# A minibinder against a Xanthomonas DUF4279 protein

A proline flanked by asparagines is the landmark of this site on the DUF4279 domain-containing protein from Xanthomonas. It sits in a loop, while the target's strands contribute a mixture of mostly aromatic and basic side chains.

Target sequence: MTEDSYKISLRIWHPTSSSSTIVDEVGLKSNFLQSVGDRRKNPNGNELDGFYKQSYCTFSIAEKVCGCFVDGLNSALPLLKEKRDYFSQVRREGGRLDLFVGVFVESSSGFILKYVDMGALADLGIDLSVEFYI

Starting minibinder, 86 residues: MKEVKWKNEEDMEKSIYAAAKALAKGEGIIAYRDSKKGMEVYAKKDADGILTLSVEINTKDKKETKEYEFKDIDSLIKKVKEIINS

Here is the predicted structure of the unmutated complex.
Amino acid sequence: MTEDSYKISLRIWHPTSSSSTIVDEVGLKSNFLQSVGDRRKNPNGNELDGFYKQSYCTFSIAEKVCGCFVDGLNSALPLLKEKRDYFSQVRREGGRLDLFVGVFVESSSGFILKYVDMGALADLGIDLSVEFYI
Amino acid sequence: MKEVKWKNEEDMEKSIYAAAKALAKGEGIIAYRDSKKGMEVYAKKDADGILTLSVEINTKDKKETKEYEFKDIDSLIKKVKEIINS
């Protein structure tokens, strides 16, 4: 019997801050970085037409963990709360943030996201984006 | 970057579909590679969720890179099939 698994990332879009600035402020392991104003490049480093119009940075919270994603979310909330002031700054500067959850579904199941956890995300100003992969 | 492997055209569609569907924004895969043609084809999802193919050709006689945008995976797969058969 195979159990569901999930991944969780913090994602930040910023129209003006460089990726290095965002990385320094967040202080988590980064997975993907692009910086506003940089020349677009393919995976081999060869240039593409144009420049990135915004920074996009993702940070690993959980890398393919077995179980229900709500447990991973609960474990991450204390860490995210430490960065509340920076998240507010990102939003004031025209950026946005979310917490991305990818769920690798193996069986029909549900979850409970408690109102306390929803309140915590709301206080941080972070959307929860969930995708299910069947 | 993970390379998607497949045996035939039907398997190619299923394999690329599954891999592309699981892409988060900013992630990518190698959809096709042909070293005899000096060709590599990357599929990725950009920061806004738009699916793209980046086709790179690097041979003695030419070096070019082209990018295509798609609204859905089926359109992306059709383009990969065109590239493979060209």
């Amino acid at each position: 019997m195979t159990e569901d698994s999930y991944k969780i990332s913090l994602r930040i879009w910023h129209p003006t801050s460089s990726s290095s600035t965002i990385v320094d402020e967040v202080g988590l392991k980064s997975n993907f970085l692009q910086s506003v104003g940089d020349r677009r490049k393919n995976p081999n480093g060869n240039e593409l037409d144009g420049f990135y119009k915004q920074s996009y940075c993702t940070f690993s919270i959980a890398e393919k963990v077995c179980g229900c994603f709500v447990d991973g979310l609960n474990s991450a909330l204390p860490l995210l709360k430490e960065k509340r002031d920076y998240f507010s700054q990102v939003r004031r500067e025209g950026g946005r943030l979310d917490l991305f959850v990818g769920v690798f579904v193996e069986s029909s199941s549900g979850f409970i996201l408690k109102y306390v956890d929803m309140g915590a995300l709301a206080d941080l100003g972070i959307d929860l984006s969930v995708e299910f992969y069947i | 970057m993970k390379e998607v492997k497949w045996k035939n055209e039907e398997d190619m569609e299923k394999s690329i579909y599954a891999a592309a569907k699981a892409l988060a924004k900013g992630e990518g895969i190698i959809a096709y590679r042909d070293s005899k043609k000096g060709m590599e084809v990357y599929a990725k999802k950009d920061a806004d969720g738009i699916l793209t193919l980046s086709v790179e050709i690097n041979t003695k006689d030419k070096k070019e890179t082209k990018e295509y945008e798609f609204k859905d995976i089926d359109s992306l797969i059709k383009k990969v099939k065109e590239i493979i058969n060209s």

Every structure and binding outcome here was computed, and none was measured.

In the starting model, binder residues A22, A24 and K25 lay against target Y133, F100 and Y56, respectively, and binder A47 met W13 and Y56. The binder's second, third and fourth strands faced the target loop from R40 to L48, which includes the proline, P43. Each mutant was built on the best design so far, the template, and compared with it.

## The binder strands and target R40

G28S added a small side chain to the binder's first strand, where the glycine had no consistent contact with the target. The mutant behaved in prediction as a severely compromised binder. It could not be placed with confidence, so crowding around the serine was only a guess at the cause.

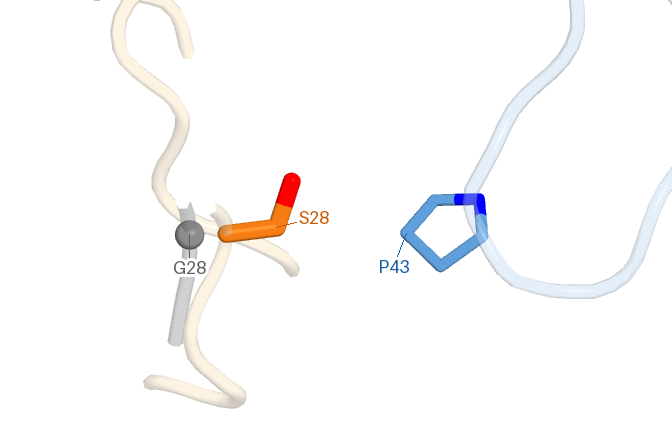
G28S laid onto the template's pose near target P43, with the old residue in gray, the new one in orange and the target in blue. In every panel, a dashed line is a polar contact in that particular model; a bond that most other predictions lack is treated as absent in the text.

E67R reversed the charge of a fourth-strand glutamate that formed a salt bridge with target R40. With this mutation, expected affinity fell sharply. No reliable pose emerged, plausibly because an attractive pair had been replaced by arginines that repelled each other.

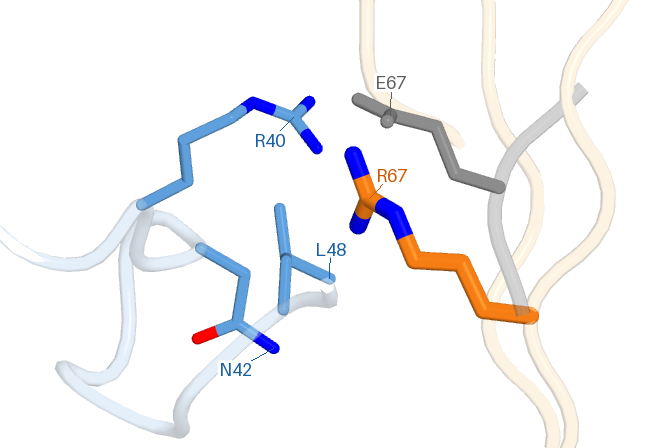
E67R laid onto the template's pose, with target R40, N42 and L48.

G26W put tryptophan in place of a first-strand glycine that just grazed target F32 and Y56. It seemed to leave predicted affinity far lower, and the binder's position became uncertain. Aromatic neighbors can welcome another ring, but only if there is room, and here there probably was none.

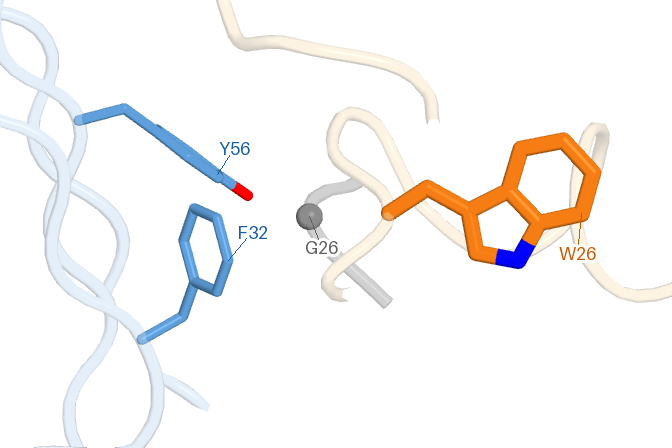
G26W beside target F32 and Y56.

D46E lengthened a second-strand aspartate that had no regular partner on the target. The computed verdict was a large improvement, and the mutant became the template. E46 formed a salt bridge with target R40, presumably because the extra methylene brought the carboxylate within reach. Binder Y42, K44 and S54 also settled against target N44, P43 and N42, respectively, while binder E40 lost its hydrogen bond to N44 and T65 eased away from L48.

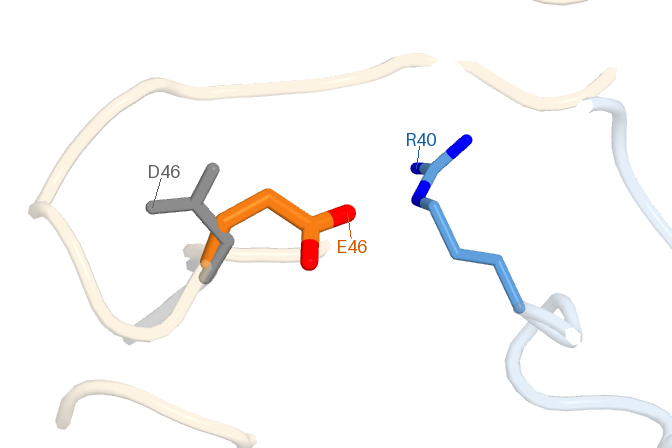
D46E with target R40.

## Beside target F32 and P43

G26E placed an acid at the binder glycine that skimmed target F32 and Y56. This mutant was modelled as a much poorer binder, with no trustworthy pose. As with tryptophan, lack of space was a likely cause, perhaps compounded by the cost of burying a charge.

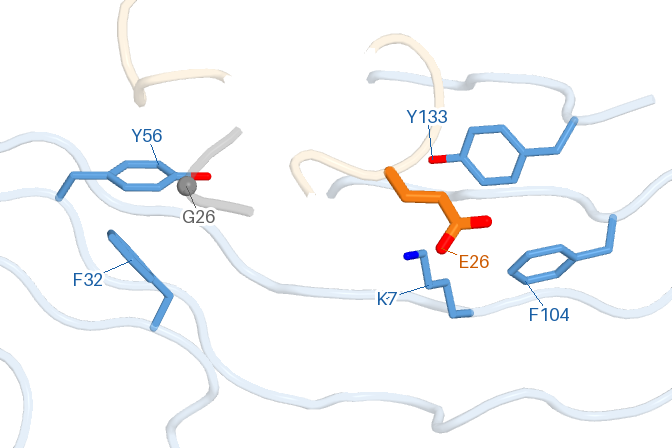
G26E laid onto the template's pose, among target K7, F32, Y56, F104 and Y133.

K44L replaced the second-strand lysine that rested on target P43. Predicted affinity dropped steeply. The binder took up a different pose, in which the leucine had no lasting contact with the target. A branched, hydrophobic side chain may have fitted poorly where the flexible lysine could bend around the proline.

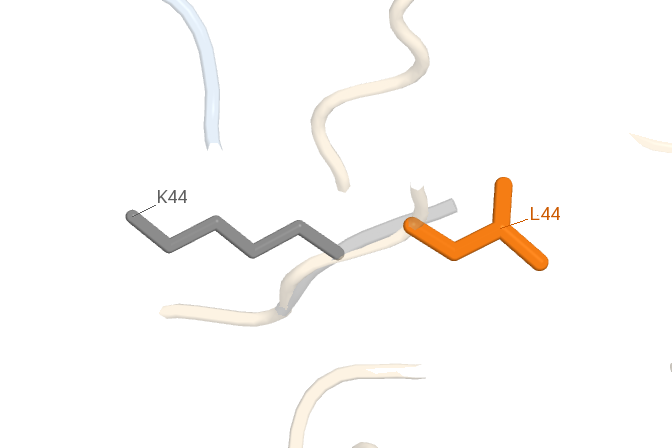
K44L, with the template binder laid onto the mutant's pose.

G26D tried a shorter acid at the glycine next to target F32 and Y56. It appeared to leave computed affinity much lower, without a dependable pose. Side chains of quite different sizes had now fared alike, suggesting that the position needed either glycine's minimal bulk or its backbone freedom.

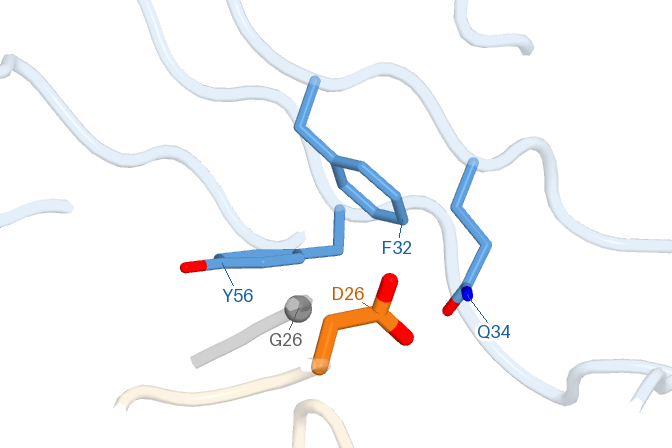
G26D with target F32, Q34 and Y56.

## The asparagine cluster and the binder helix

E56H changed the third-strand glutamate that hydrogen-bonded to target N42, N44 and N46 and lay against N44 and N46. The predicted verdict was essentially no change, and the template was retained. Histidine kept only the packing against N46, which suggested that the glutamate's hydrogen bonds had brought little net benefit.

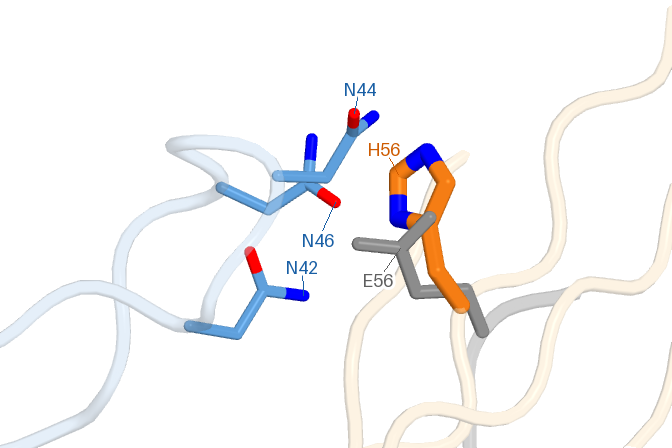
E56H facing target N42, N44 and N46.

K21V altered a lysine in the binder's first helix that only brushed target Y133. The mutant behaved as a far weaker binder in the calculation, and its placement was doubtful. So slight a contact did not explain the loss, although valine's low preference for helices might have disturbed this segment.

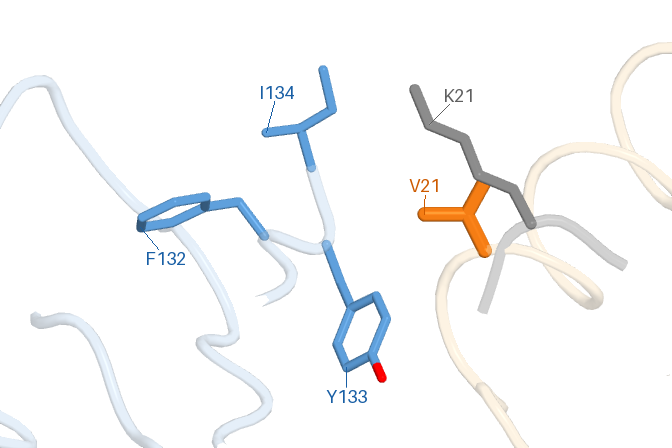
K21V laid onto the template's pose, near target F132, Y133 and I134.

E56D shortened the binder glutamate that engaged target N42, N44 and N46. Expected affinity increased, and the mutation joined D46E in the template. Aspartate held hydrogen bonds to the same asparagines, perhaps at a lower cost in side-chain flexibility. The gain came even though binder Y42 lost its hydrogen bond to target N44 and binder E46 its salt bridge with R40.

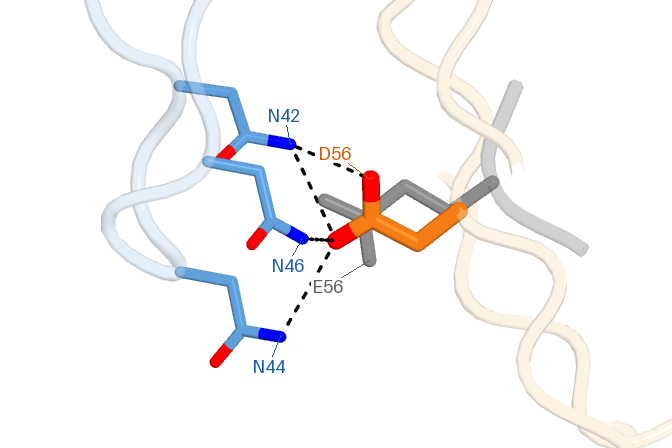
E56D with target N42, N44 and N46.

## The start and far end of the first strand

L23P/K25Q changed a binder loop leucine that grazed target E131, together with the lysine at the start of the first strand. That lysine lay against target Y56 and made a backbone hydrogen bond to it, but also sat near the like charges of R11 and R96. The pair seemed to leave predicted affinity far lower.

P23 only brushed target R11, and Q25 made glancing contact with K7, N31, F32 and Y56. Binder A22 came off target Y133, and binder E27 lost its salt bridge with K7. Proline may have distorted the loop, but neither mutation was tested alone.

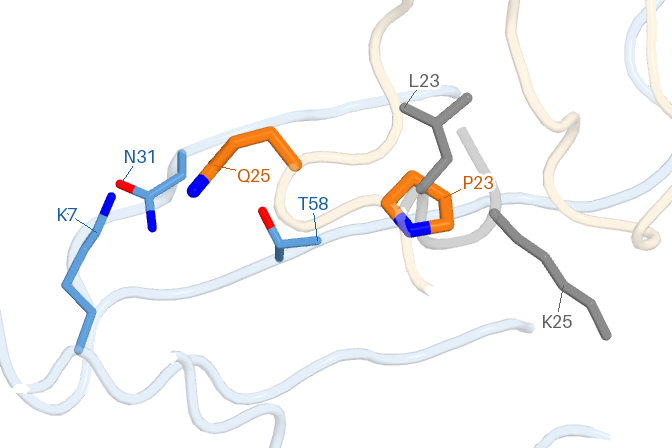
L23P/K25Q with target K7, N31 and T58, the template binder laid onto the mutant's pose.

K25T replaced just the lysine on target Y56, removing its charge from the vicinity of R11 and R96. The modelled verdict was impairment. Threonine preserved both the packing and the backbone hydrogen bond, and binder E46 regained target R40, so the contacts offered no clear explanation. Branching close to the backbone may have suited the position less well.

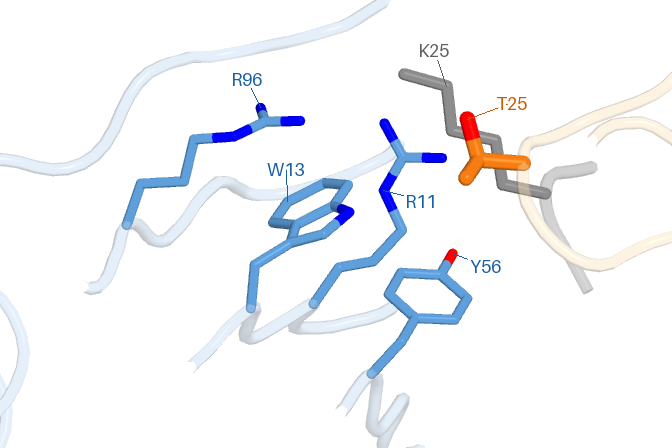
K25T among target R11, W13, Y56 and R96.

R33L removed an arginine farther along the binder's first strand, one with no stable contact across the interface. The mutant was predicted to be a badly weakened binder. The leucine found no partner either, yet the pose shifted: binder M1, A22 and A24 left target P43, Y133 and F100, while binder K25 moved onto F104 and Y133 and E40 bonded to N44. The effect was presumably indirect, perhaps acting through the binder's own fold.

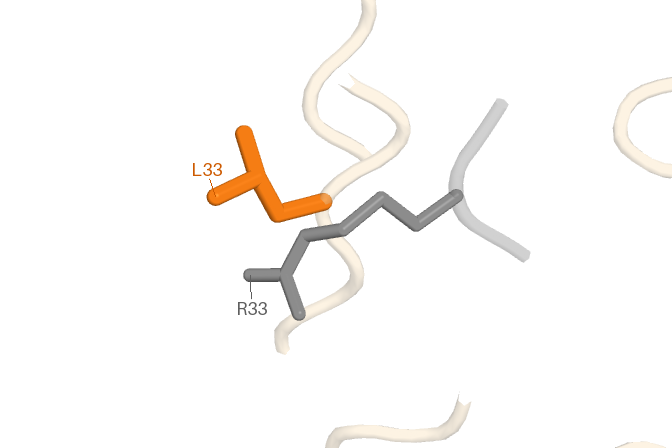
Close-up of R33L in the binder.

## Charged side chains around the interface

T65K lengthened a fourth-strand residue that lightly touched target N42, N46, E47 and L48. With the lysine in place, computed affinity decreased. K65 hydrogen-bonded to the backbone of target E47, and binder Y42 and E46 recovered their bonds to N44 and R40. However, binder A24 lost its packing on target F100, E27 its salt bridge with K7, and S54 a hydrogen bond to N42. The new contacts apparently did not repay those losses.

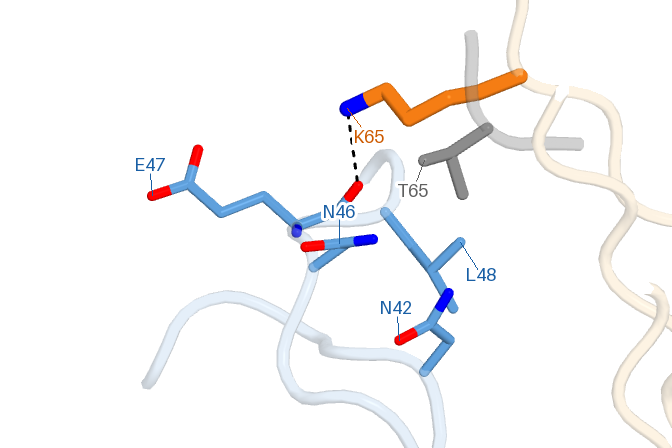
T65K beside target N42, N46, E47 and L48.

K25L put a hydrophobic residue in place of the lysine that lay on target Y56, near R11 and R96. It seemed to leave predicted affinity about where it was, and was not carried forward. Leucine kept the packing and backbone hydrogen bond to Y56. Binder Y42 and E46 regained their bonds to the target loop, while A24 and E27 lost F100 and K7. A positive charge thus looked unnecessary here, though removing it brought no benefit.

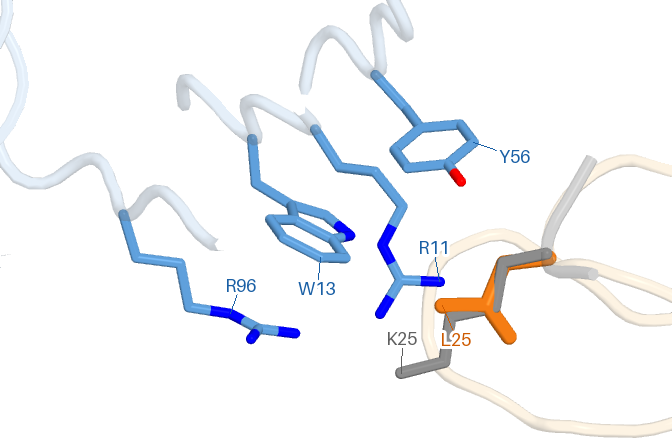
K25L with target R11, W13, Y56 and R96.

E27D shortened the first-strand glutamate paired with target K7. The computed verdict was no appreciable change, and the template kept its glutamate. Aspartate made no persistent contact with the target, implying that this salt bridge contributed little, as is common for ion pairs exposed to water.

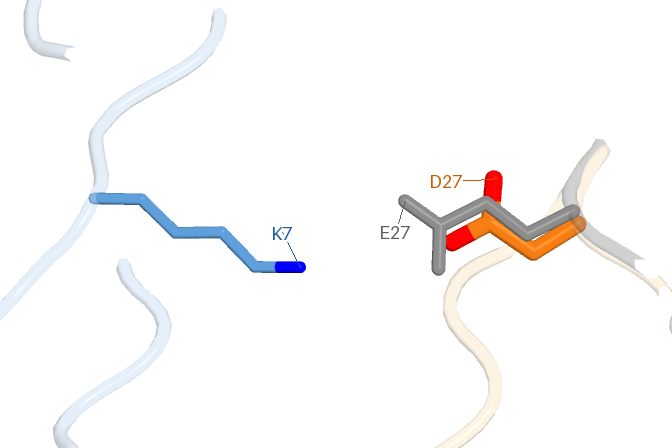
E27D with target K7.

## Around target P43 and Y56

G28S/K44S put serine at both the first-strand glycine, which had no regular target contact, and the second-strand lysine resting on target P43. The double mutant behaved as an improved binder in prediction and became the template. S28 now lay against P43, while S44 only skimmed it.

G28S alone had been very damaging, so trimming the lysine may have made room for the serine to meet the proline. That remained an inference, since K44S was never tried alone and the template had also acquired D46E and E56D in the meantime.

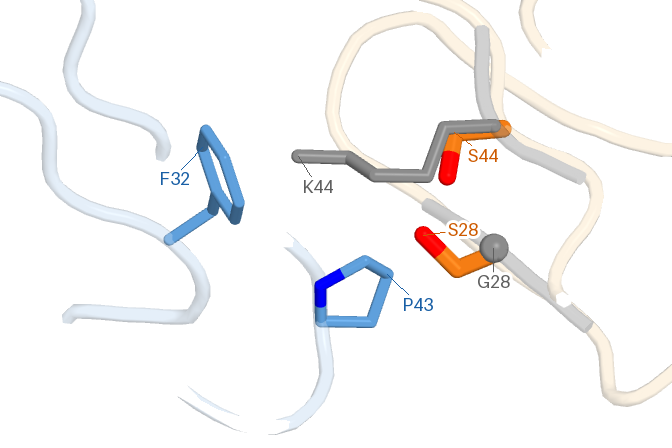
G28S/K44S with target F32 and P43.

E27H/A47Y replaced the glutamate paired with target K7 and a binder loop alanine that touched Y56 and made a backbone hydrogen bond to W13. Expected affinity fell a long way. H27 had no steady partner, and Y47 lay against target W13, Q54 and Y56 without the backbone bond. Binder A24 left F100, and K25 moved away from R11 and Y56. Since E27D had given up the salt bridge harmlessly, the bulky tyrosine was a reasonable suspect, but its effect could not be separated from that of the histidine.

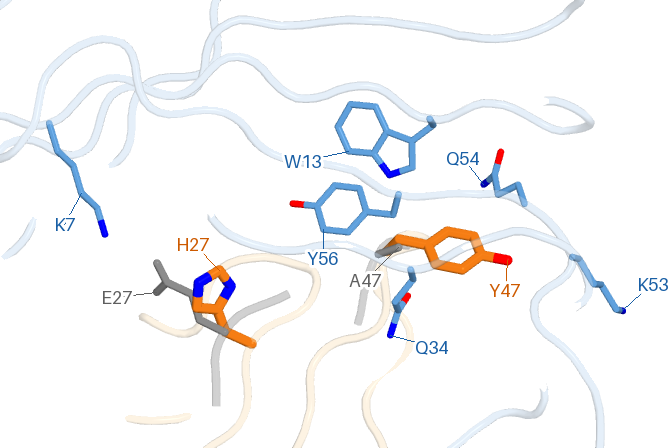
E27H/A47Y among target K7, W13, Q34, K53, Q54 and Y56.

Y42G removed the second-strand ring that covered target P43 and N44. It appeared to leave modelled affinity lower. Glycine made no sustained contact, and a restored hydrogen bond from binder E40 to target N44 seemingly fell short of replacing the ring. Glycine may also have loosened the strand.

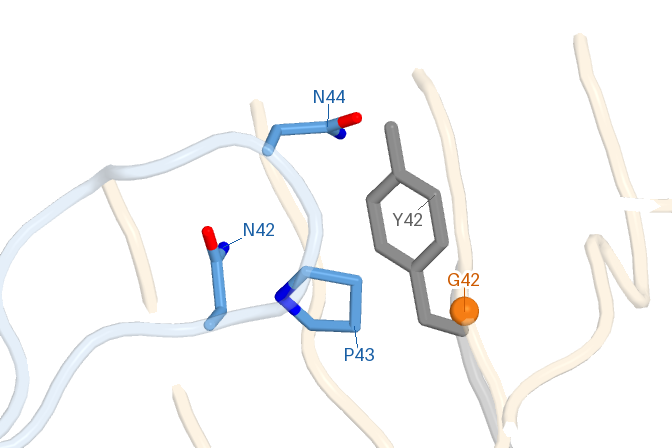
Y42G beside target N42, P43 and N44.

## The interface as a whole

The best design carried G28S/K44S/D46E/E56D. It was predicted to bind far better than the starting design, and its interface was modelled with confidence.

Final sequence: MKEVKWKNEEDMEKSIYAAAKALAKGESIIAYRDSKKGMEVYASKEADGILTLSVDINTKDKKETKEYEFKDIDSLIKKVKEIINS

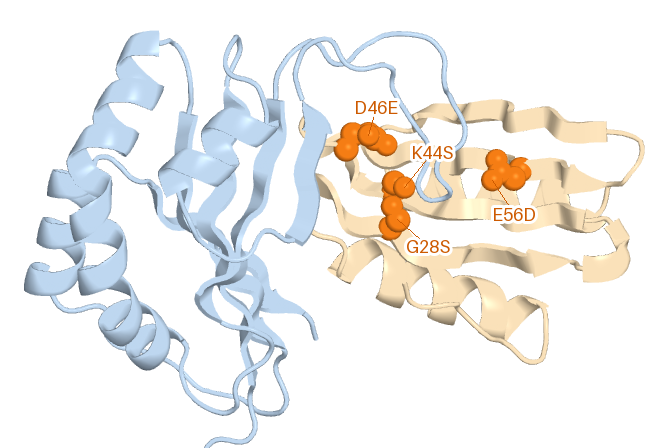
The final complex, with the target in pale blue, the binder in pale orange and the side chains that differ from the start as orange spheres.

At the target loop, the predictions favored a close fit around P43, made by binder M1, the ring of Y42 and a serine at 28 accompanied by a small residue at 44. The asparagines were best served by aspartate at binder position 56, with S54 also bonding to N42. Target R40 called for an acid at binder position 67. Glutamate was preferred to aspartate at 46, although its own salt bridge was absent from the final model.

On the target's strands, the favored designs kept alanines at binder positions 22, 24 and 47 against Y133, F100 and Y56, along with backbone hydrogen bonds from 25 to Y56 and from 47 to W13. Position 25 accepted lysine or leucine more readily than threonine, position 26 tolerated none of the replacements for glycine, and the salt bridge from 27 looked dispensable.

The predictions argued against arginine at binder position 67, leucine at 44, serine at 28 without the accompanying mutations, and removal of the ring at 42. Proline at 23 and tyrosine at 47 deserved caution, though each was seen only in a double mutant. They also favored keeping binder K21 and R33, where hydrophobic replacements were costly despite little or no contact with the target.